The binder, an antibody Fv, covers a stretch of helical surface and an adjoining loop on the J domain of ERDJ2B, a DnaJ protein from Arabidopsis thaliana. Nothing here has been tested in the laboratory: all structures and effects on binding are computed.

Target sequence: EPFGILGLEPGASDSEIKKAYRRLSIQYHPDKNPDPEANKYFVESIAKAYQALTDPLSRENFEKYG

Starting design: VH: EVQLQQSGAELVKPGASVKLSCTASGFNLTSSAIHWVKQRPEKGLEWIGRINAKDGYTKYDPKFQDKATITADTSSNTAYLQLSSLTSEDTAVYYCAGRRKDLRLYWGQGTTLTVSS VL: DIQMTQSPASLSASVGETVTITCRASGNIFGLLAWYQQKQGKSPQLLVYNADDLKDGVPSRFSGSGSGTQYSLKINSLQPEDFGSYYCQHDFILPLTFGGGTKLEIK

Predicted complex (target, then binder):
Amino acid sequence: EPFGILGLEPGASDSEIKKAYRRLSIQYHPDKNPDPEANKYFVESIAKAYQALTDPLSRENFEKYG
Amino acid sequence: EVQLQQSGAELVKPGASVKLSCTASGFNLTSSAIHWVKQRPEKGLEWIGRINAKDGYTKYDPKFQDKATITADTSSNTAYLQLSSLTSEDTAVYYCAGRRKDLRLYWGQGTTLTVSS
Amino acid sequence: DIQMTQSPASLSASVGETVTITCRASGNIFGLLAWYQQKQGKSPQLLVYNADDLKDGVPSRFSGSGSGTQYSLKINSLQPEDFGSYYCQHDFILPLTFGGGTKLEIK
Repeated sequence: EPFGILGLEPGASDSEIKKAYRRLSIQYHPDKNPDPEANKYFVESIAKAYQALTDPLSRENFEKYG
Repeated sequence: EVQLQQSGAELVKPGASVKLSCTASGFNLTSSAIHWVKQRPEKGLEWIGRINAKDGYTKYDPKFQDKATITADTSSNTAYLQLSSLTSEDTAVYYCAGRRKDLRLYWGQGTTLTVSS
Repeated sequence: DIQMTQSPASLSASVGETVTITCRASGNIFGLLAWYQQKQGKSPQLLVYNADDLKDGVPSRFSGSGSGTQYSLKINSLQPEDFGSYYCQHDFILPLTFGGGTKLEIK
């Protein structure tokens, strides 16, 4: 689920994860996309998926439990 | 070359209003969001607000909501910051900063506003 | 709205020392934090974006780190040109607020 939200295959490298997140943060940036639903999607989905894959505890939980 | 050229220094009296300008060269204003930042001596940088020049949508920090009005004129490629009911607290350097497609802010040189009797 | 709390407000250090400046956000900003350096009479200059990405041309003695609500800028082996003011700013949601700043002075 977190990989899919970032447009990645499971097993993507940390570098690929960071790059995907940076590209998406540009696309949904409030200076680029003033739509409140786009900002809500970024906050609730994309940013949380990134945190899930880059925080060691969150990443360990995802890998164990899905 | 990307540049933001700001209007010259202003000396104004308390109670007046002032309109500061920020003209883009090297890019179209409609491809950018223009941010305004206040800096008083010893107070640091304060974000005032921004305008998305394409659609005119603005957002302000609440403490500037009743002080500042940000507008843009796409035909002259210029953004404006209007400050009303000036007091000595409004004495500061005001920067504009343009959001480019790499999402970095490109800063103007600043305009010094002095509010004095 | 997200508020940034920056510390210390001022810092005295000698050339060659290592210093750390911190910023705390009132809510998660998911690594979308920039650090700026400002010299007297000049516009702010970007040092670090996205918490830990160094802008091209910035010396490698600068580094950023952090996640969630806690972020730091570290300056190793201070040089004379590093003295000035430093600001963090989140770049997550509007309003894009700054930290209160840190004035770094030569001891």

Binder residues are marked HC (heavy chain) or LC (light chain), and unmarked residues belong to the target. Numbering runs sequentially along each chain rather than following an antibody scheme. Each mutant is made from, and compared with, the parent sequence, meaning the best design so far. The starting design cannot be placed reliably on the target, so its contacts are unknown.

## Mutant 1

Q: What happens when HC D55N removes a charge from CDR-H2 and LC L32F puts a ring in CDR-L1?

A: The pair is predicted to be harmless, but no help either. The binding position remains uncertain, so contacts offer no explanation. The parent sequence stays.

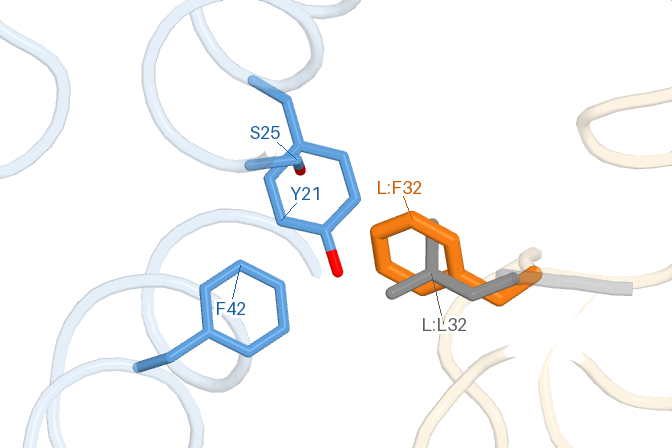
LC L32F beside Tyr21, Ser25 and Phe42, with the old side chain gray, the new one orange and target residues blue. In every panel, a dashed line is a polar contact in that particular model; only those that persist from model to model count as bonds in the text.

## Mutant 2

Q: How does the binder respond to HC L103P in CDR-H3 together with LC D53N in CDR-L2?

A: It is predicted to bind more weakly, and both changes are dropped. Proline restricts a loop and asparagine removes a charge, but without a dependable structure neither can be blamed.

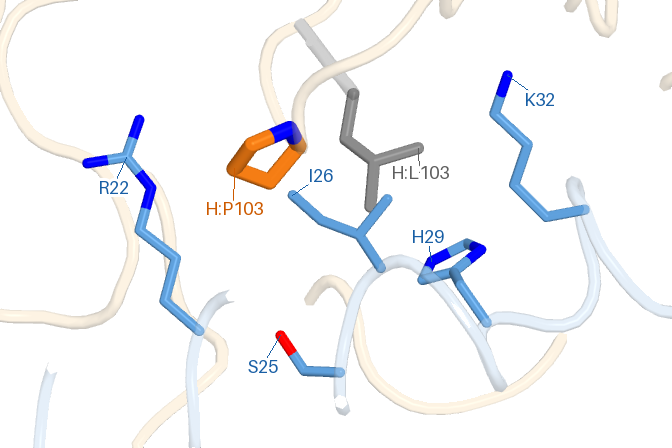
HC L103P near Arg22, Ser25, Ile26, His29 and Lys32.

## Mutant 3

Q: HC R50N and HC K101Q replace positive side chains in CDR-H2 and CDR-H3 with neutral amides. What follows?

A: They are predicted to weaken binding and are not kept. The lost charge may matter, though no trustworthy contacts are available to show it.

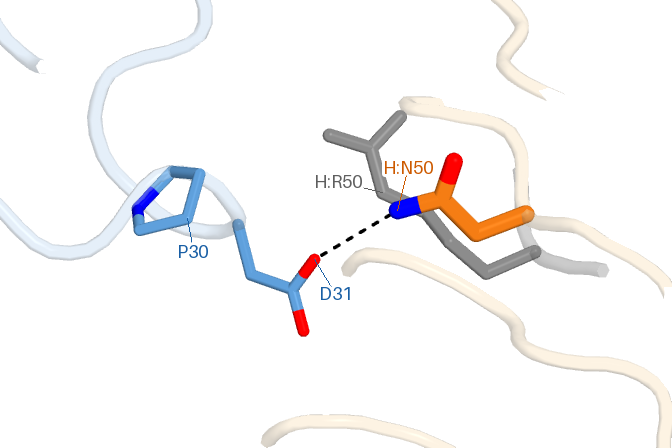
HC R50N near Pro30 and Asp31.

## Mutant 4

Q: What do HC L103M, LC F30Y and LC D91S do together, at positions with no known contacts yet?

A: Predicted binding is about unchanged, so the parent sequence stays. A defined interface does appear, however. HC Met103 rests against Ile26 and His29, while LC Tyr30 lies on Ala47 and Gln51 and makes a backbone hydrogen bond with Tyr21. LC Ser91 makes one with His29. These contacts alone do not explain the lack of gain.

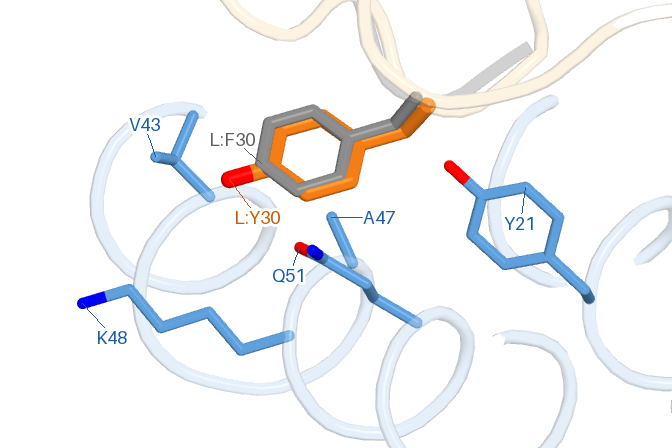
LC F30Y with Tyr21, Val43, Ala47, Lys48 and Gln51.

## Mutant 5

Q: What comes of HC R50G, which removes a side chain, combined with the conservative HC L103I and LC D52E?

A: This set is predicted to be harmful and is discarded. Its placement is unreliable and the cause unclear, although both mutants lacking HC Arg50 have now fared worse.

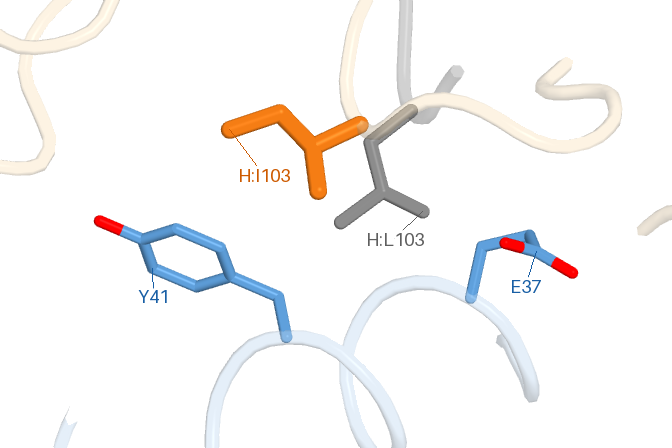
HC L103I near Glu37 and Tyr41, with the old binder laid onto the new pose.

## Mutant 6

Q: How do HC L103M and LC F30Y fare when LC Asp91 is left in place?

A: They are predicted to strengthen binding, and this becomes the parent sequence. Both make the contacts seen in mutant 4. Flexible methionine plausibly fits the surface at Ile26 and His29, while tyrosine offers a broad ring to Ala47 and Gln51, but their contributions cannot be separated. Mutant 4 differs only by LC D91S, which implies that aspartate serves better than serine there.

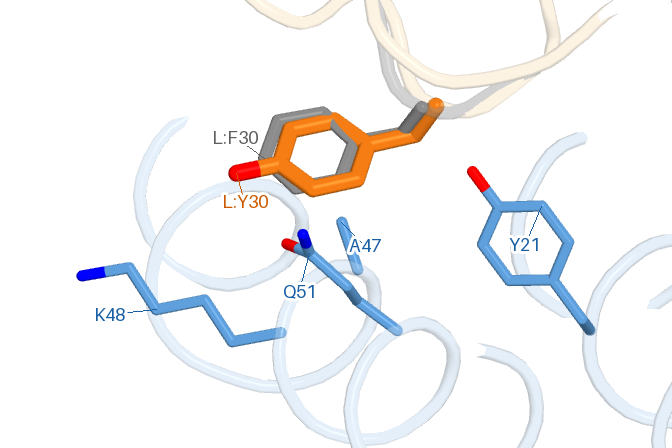
LC F30Y with Tyr21, Ala47, Lys48 and Gln51.

## Mutant 7

Q: HC Arg50 hydrogen-bonds to the backbone of Pro30, and HC Arg99 lies against Asp31 in a salt bridge. What is the effect of HC R50L with HC R99K?

A: The mutant is predicted to bind far more weakly and is rejected. It no longer settles into a clear position. Leucine cannot donate a side-chain hydrogen bond, and lysine keeps the charge but lacks arginine's flat, multi-donor tip. Either loss could loosen the hold on this loop.

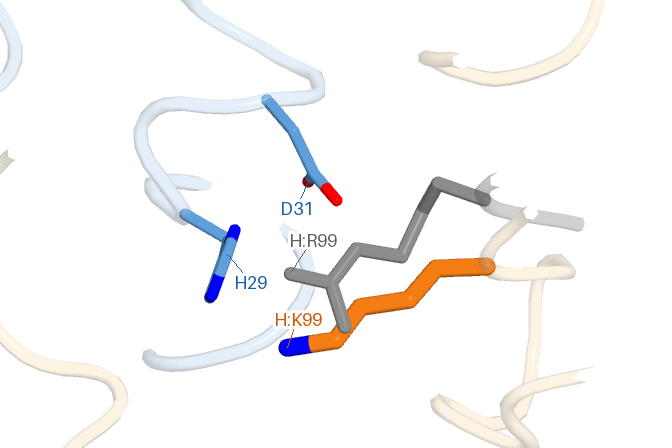
HC R99K with His29 and Asp31.

## Mutant 8

Q: HC His35 hydrogen-bonds to Asp31, HC Tyr57 grazes Pro34, and LC Ile93 brushes Asn39 and Val43. What do HC H35D, HC Y57N and LC I93Q bring?

A: Together they are predicted to be very harmful, and none is kept. The complex becomes uncertain. Repulsion between HC Asp35 and the target's Asp31 is a likely cause, though the other changes may contribute.

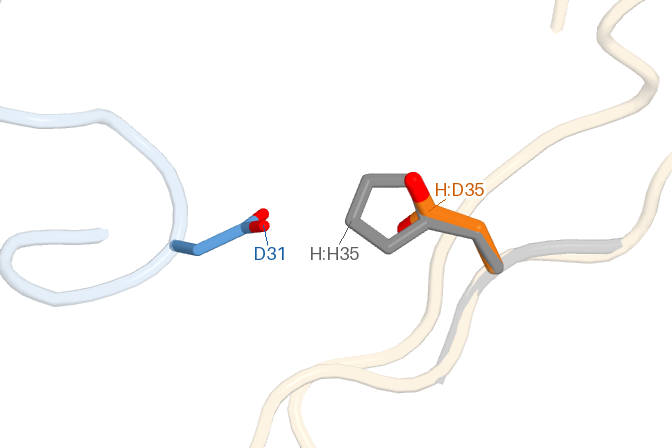
HC H35D with Asp31, the mutant laid onto the earlier design's pose.

## Mutant 9

Q: LC Leu32 sits against Ser25 and Phe42, and LC Asp53 forms a salt bridge with Arg22. What about LC L32M with LC D53E?

A: The pair is predicted to be helpful and joins the parent sequence. Both new residues keep the same partners, so their longer reach may simply allow a better fit. Elsewhere, LC Tyr30 trades Gln51 for Phe42 and Val43, LC Asp91 gains a backbone hydrogen bond with His29, and HC Asn52 loses its bond to the Pro30 backbone.

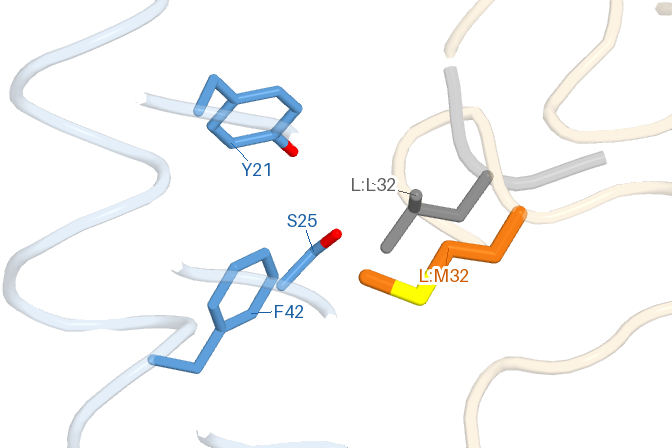
LC L32M with Tyr21, Ser25 and Phe42.

## Mutant 10

Q: LC Tyr30 covers Phe42, Val43 and Ala47 and has its backbone bond with Tyr21, while LC Glu53 pairs with Arg22. What results from LC Y30E and LC E53D?

A: They are predicted to weaken binding greatly and are dropped. No dependable interface remains. Since mutant 6 accommodates LC Asp53, suspicion falls mainly on LC Glu30, which would put a charge against a nonpolar patch.

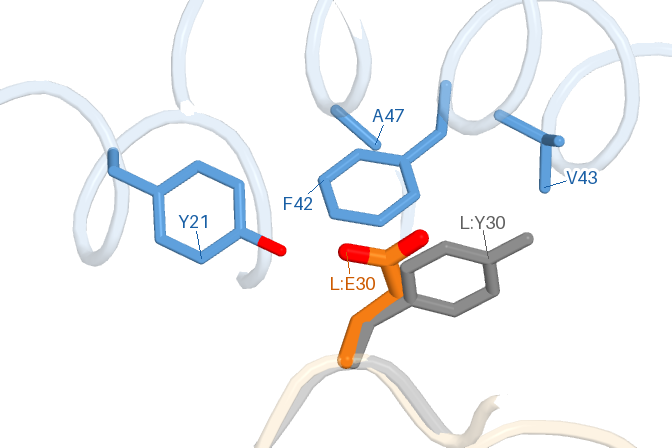
LC Y30E with Tyr21, Phe42, Val43 and Ala47, the mutant laid onto the earlier design's pose.

## Mutant 11

Q: LC Tyr30 lies on that same patch, and LC Asp91 contacts His29 with both side-chain and backbone hydrogen bonds. How do LC Y30G and LC D91L fare?

A: The result is predicted to bind much more weakly, so the parent sequence stands. The binder's position is again unresolved. Glycine leaves no ring to cover the helix, and leucine has no polar group for His29, so both may cost something.

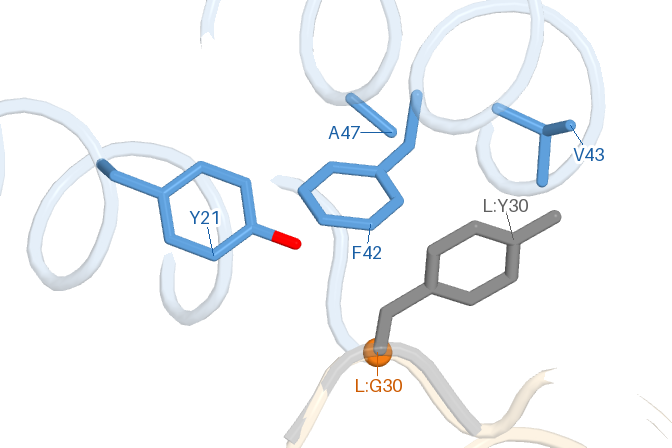
LC Y30G with Tyr21, Phe42, Val43 and Ala47, the mutant laid onto the earlier design's pose.

## Mutant 12

Q: HC Asn52 only skims Asp31, HC Lys101 skims Lys32, and LC Leu96 has no consistent partner. What happens with HC N52L, HC K101E and LC L96Y?

A: These are predicted to strengthen binding greatly, and all are carried forward. LC Tyr96 lies along His29, Pro30 and Asp31 and hydrogen-bonds to Asp31. HC Leu52 presses against Asp31 and Pro34, while HC Glu101 remains marginal at Lys32.

HC Tyr57 also closes on Pro34 and HC Arg99 on His29. LC Tyr30 returns to Gln51 from Phe42 and Val43, and LC Phe92 leaves Asn39. Fuller enclosure of the loop probably explains the gain, though no change is tested alone.

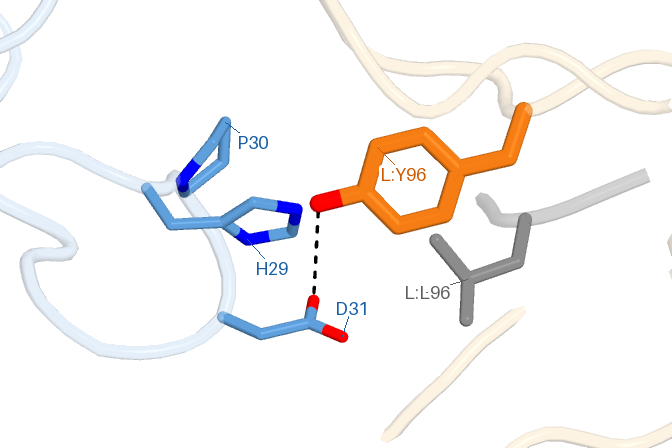
LC L96Y with His29, Pro30 and Asp31.

## Mutant 13

Q: HC Arg99 and LC Tyr96 both contact His29 and bond to Asp31, and LC Asp91 bonds to His29. What do HC R99L, LC D91G and LC Y96R do?

A: They are predicted to be highly harmful and are discarded. LC Arg96 supplies a new salt bridge to Asp31, but lacks the ring's contacts with His29 and Pro30. HC Leu99 merely rests on Asp31, and LC Gly91 keeps only the backbone bond. Neighboring contacts shift too. Relocating the positive charge apparently cannot make up for the lost fit around His29.

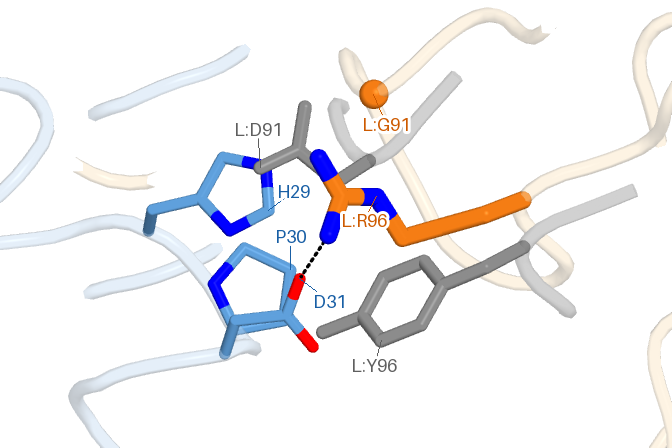
LC Y96R and LC D91G with His29, Pro30 and Asp31.

## Mutant 14

Q: HC Ala33 nestles against Asp31, and LC Tyr96 spans His29 to Asp31. What is the effect of HC A33D with LC Y96L?

A: Much weaker binding is predicted, and neither is kept. The complex loses its defined arrangement. Earlier parent sequences hold their position with LC Leu96, so the new negative charge beside Asp31 probably adds to the cost of losing the ring.

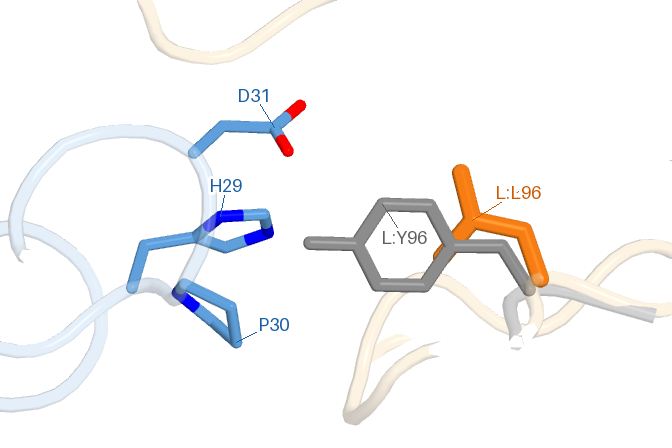
LC Y96L with His29, Pro30 and Asp31, the mutant laid onto the earlier design's pose.

## Mutant 15

Q: HC Leu52 contacts Asp31 and Pro34, while LC Ile93 just reaches Val43. How do HC L52I and LC I93S compare?

A: This mutant is predicted to bind more weakly and is set aside. HC Ile52 keeps the same partners, and LC Ser93 grazes Pro30. LC Tyr30 loses Gln51 and LC Met32 loses Ser25, suggesting a small shift in seating that cannot be assigned to either change.

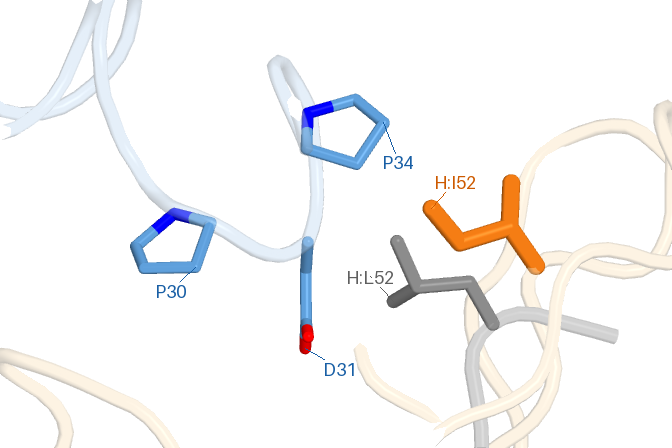
HC L52I with Pro30, Asp31 and Pro34.

## Mutant 16

Q: LC Tyr30 contacts Tyr21, Ala47 and Gln51, and LC Met32 contacts Ser25 and Phe42. What follows from LC Y30R and LC M32N?

A: The pair is predicted to weaken binding sharply and is rejected. LC Arg30 lies on Tyr21 and Ala47 and hydrogen-bonds to Gln51, and LC Asn32 bonds to Tyr21. However, the position 30 backbone bond and the position 32 contacts with Ser25 and Phe42 disappear, as do contacts elsewhere with Arg22, Pro30 and Lys32. New polar bonds seem a poor substitute for nonpolar coverage here.

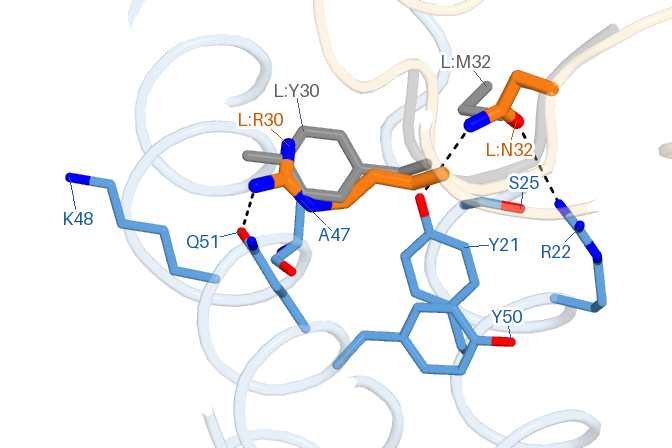
LC Y30R and LC M32N with Tyr21, Arg22, Ser25, Ala47, Lys48, Tyr50 and Gln51.

## Mutant 17

Q: HC Ala33 touches Asp31, HC Arg99 forms a salt bridge with it, and HC Met103 meets Ile26, His29 and Lys32. What do HC A33S, HC R99I and HC M103W produce?

A: The combination is predicted to be very harmful and is dropped. No reliable placement survives. Isoleucine cannot form the salt bridge, and tryptophan may be too bulky for the space methionine fills.

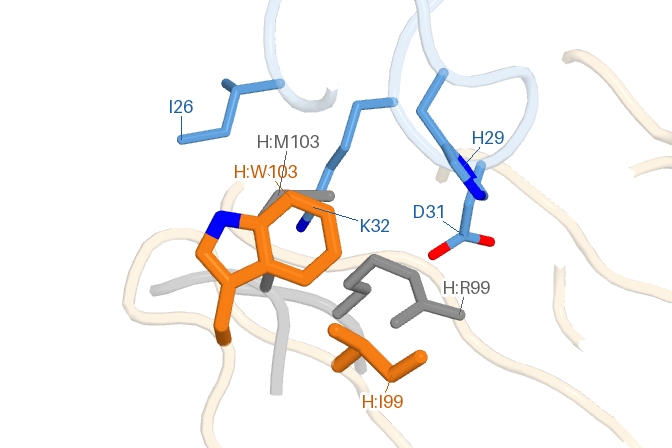
HC M103W and HC R99I with Ile26, His29, Asp31 and Lys32.

## Mutant 18

Q: HC Ala33 touches Asp31, LC Met32 meets Ser25 and Phe42, and LC Tyr96 covers the loop and bonds to Asp31. What about HC A33S, LC M32L and LC Y96F?

A: They are predicted to be harmless, without a gain, so the parent sequence stays. LC Leu32 keeps both partners. LC Phe96 still covers His29 and Pro30 but loses Asp31, and LC Asp91 loses its backbone bond. HC Ser33 adds a hydrogen bond to Asp31, which may compensate. Its tolerance here suggests that mutant 17 suffers mainly from its other changes.

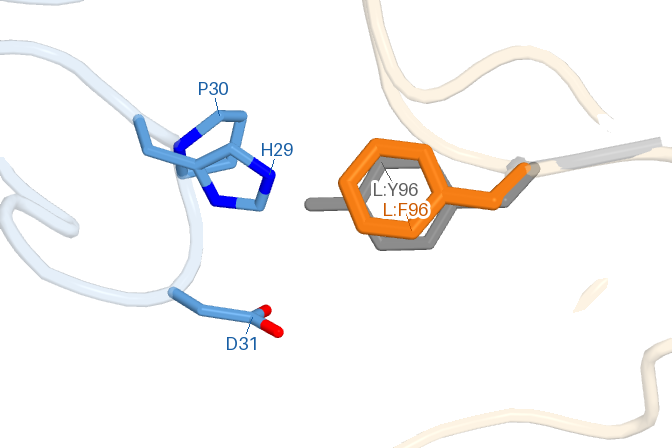
LC Y96F with His29, Pro30 and Asp31.

## What this target wants

The best design is mutant 12, predicted to bind far more tightly than the start, with a confidently modelled interface. It carries HC N52L, K101E and L103M, and LC F30Y, L32M, D53E and L96Y.

Final design: VH: EVQLQQSGAELVKPGASVKLSCTASGFNLTSSAIHWVKQRPEKGLEWIGRILAKDGYTKYDPKFQDKATITADTSSNTAYLQLSSLTSEDTAVYYCAGRREDMRLYWGQGTTLTVSS VL: DIQMTQSPASLSASVGETVTITCRASGNIYGMLAWYQQKQGKSPQLLVYNADELKDGVPSRFSGSGSGTQYSLKINSLQPEDFGSYYCQHDFILPYTFGGGTKLEIK

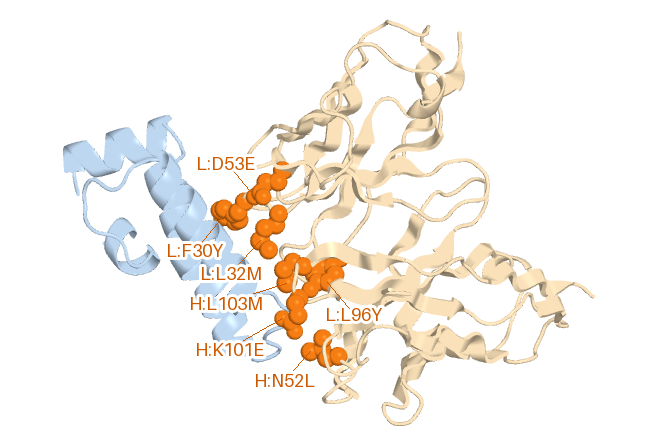
The whole final complex, with the target pale blue, the binder pale orange and side chains that differ from the start as orange spheres.

The predictions favor enclosing the loop from His29 to Pro34. Asp31 takes salt bridges from HC Arg50 and HC Arg99 and hydrogen bonds from HC His35 and LC Tyr96, with a small, uncharged residue at HC 33. His29 is served by LC Asp91, an aromatic ring at LC 96 and flexible HC Met103, which also covers Ile26. HC Leu52 and HC Tyr57 cover Pro34.

On the helices, the predictions favor aromatic LC Tyr30 and LC Phe92 around Ala47, and methionine or leucine at LC 32 against Phe42. Acidic LC Asp52 and LC Glu53 meet Arg22, with the former also reaching Lys18.

Because the changes come in groups, individual effects remain inferences. The predictions argue against acidic side chains next to Asp31, replacing either arginine that holds it, losing LC Asp91, and putting charged or small polar residues, or glycine, where LC 30 and LC 32 cover the helices.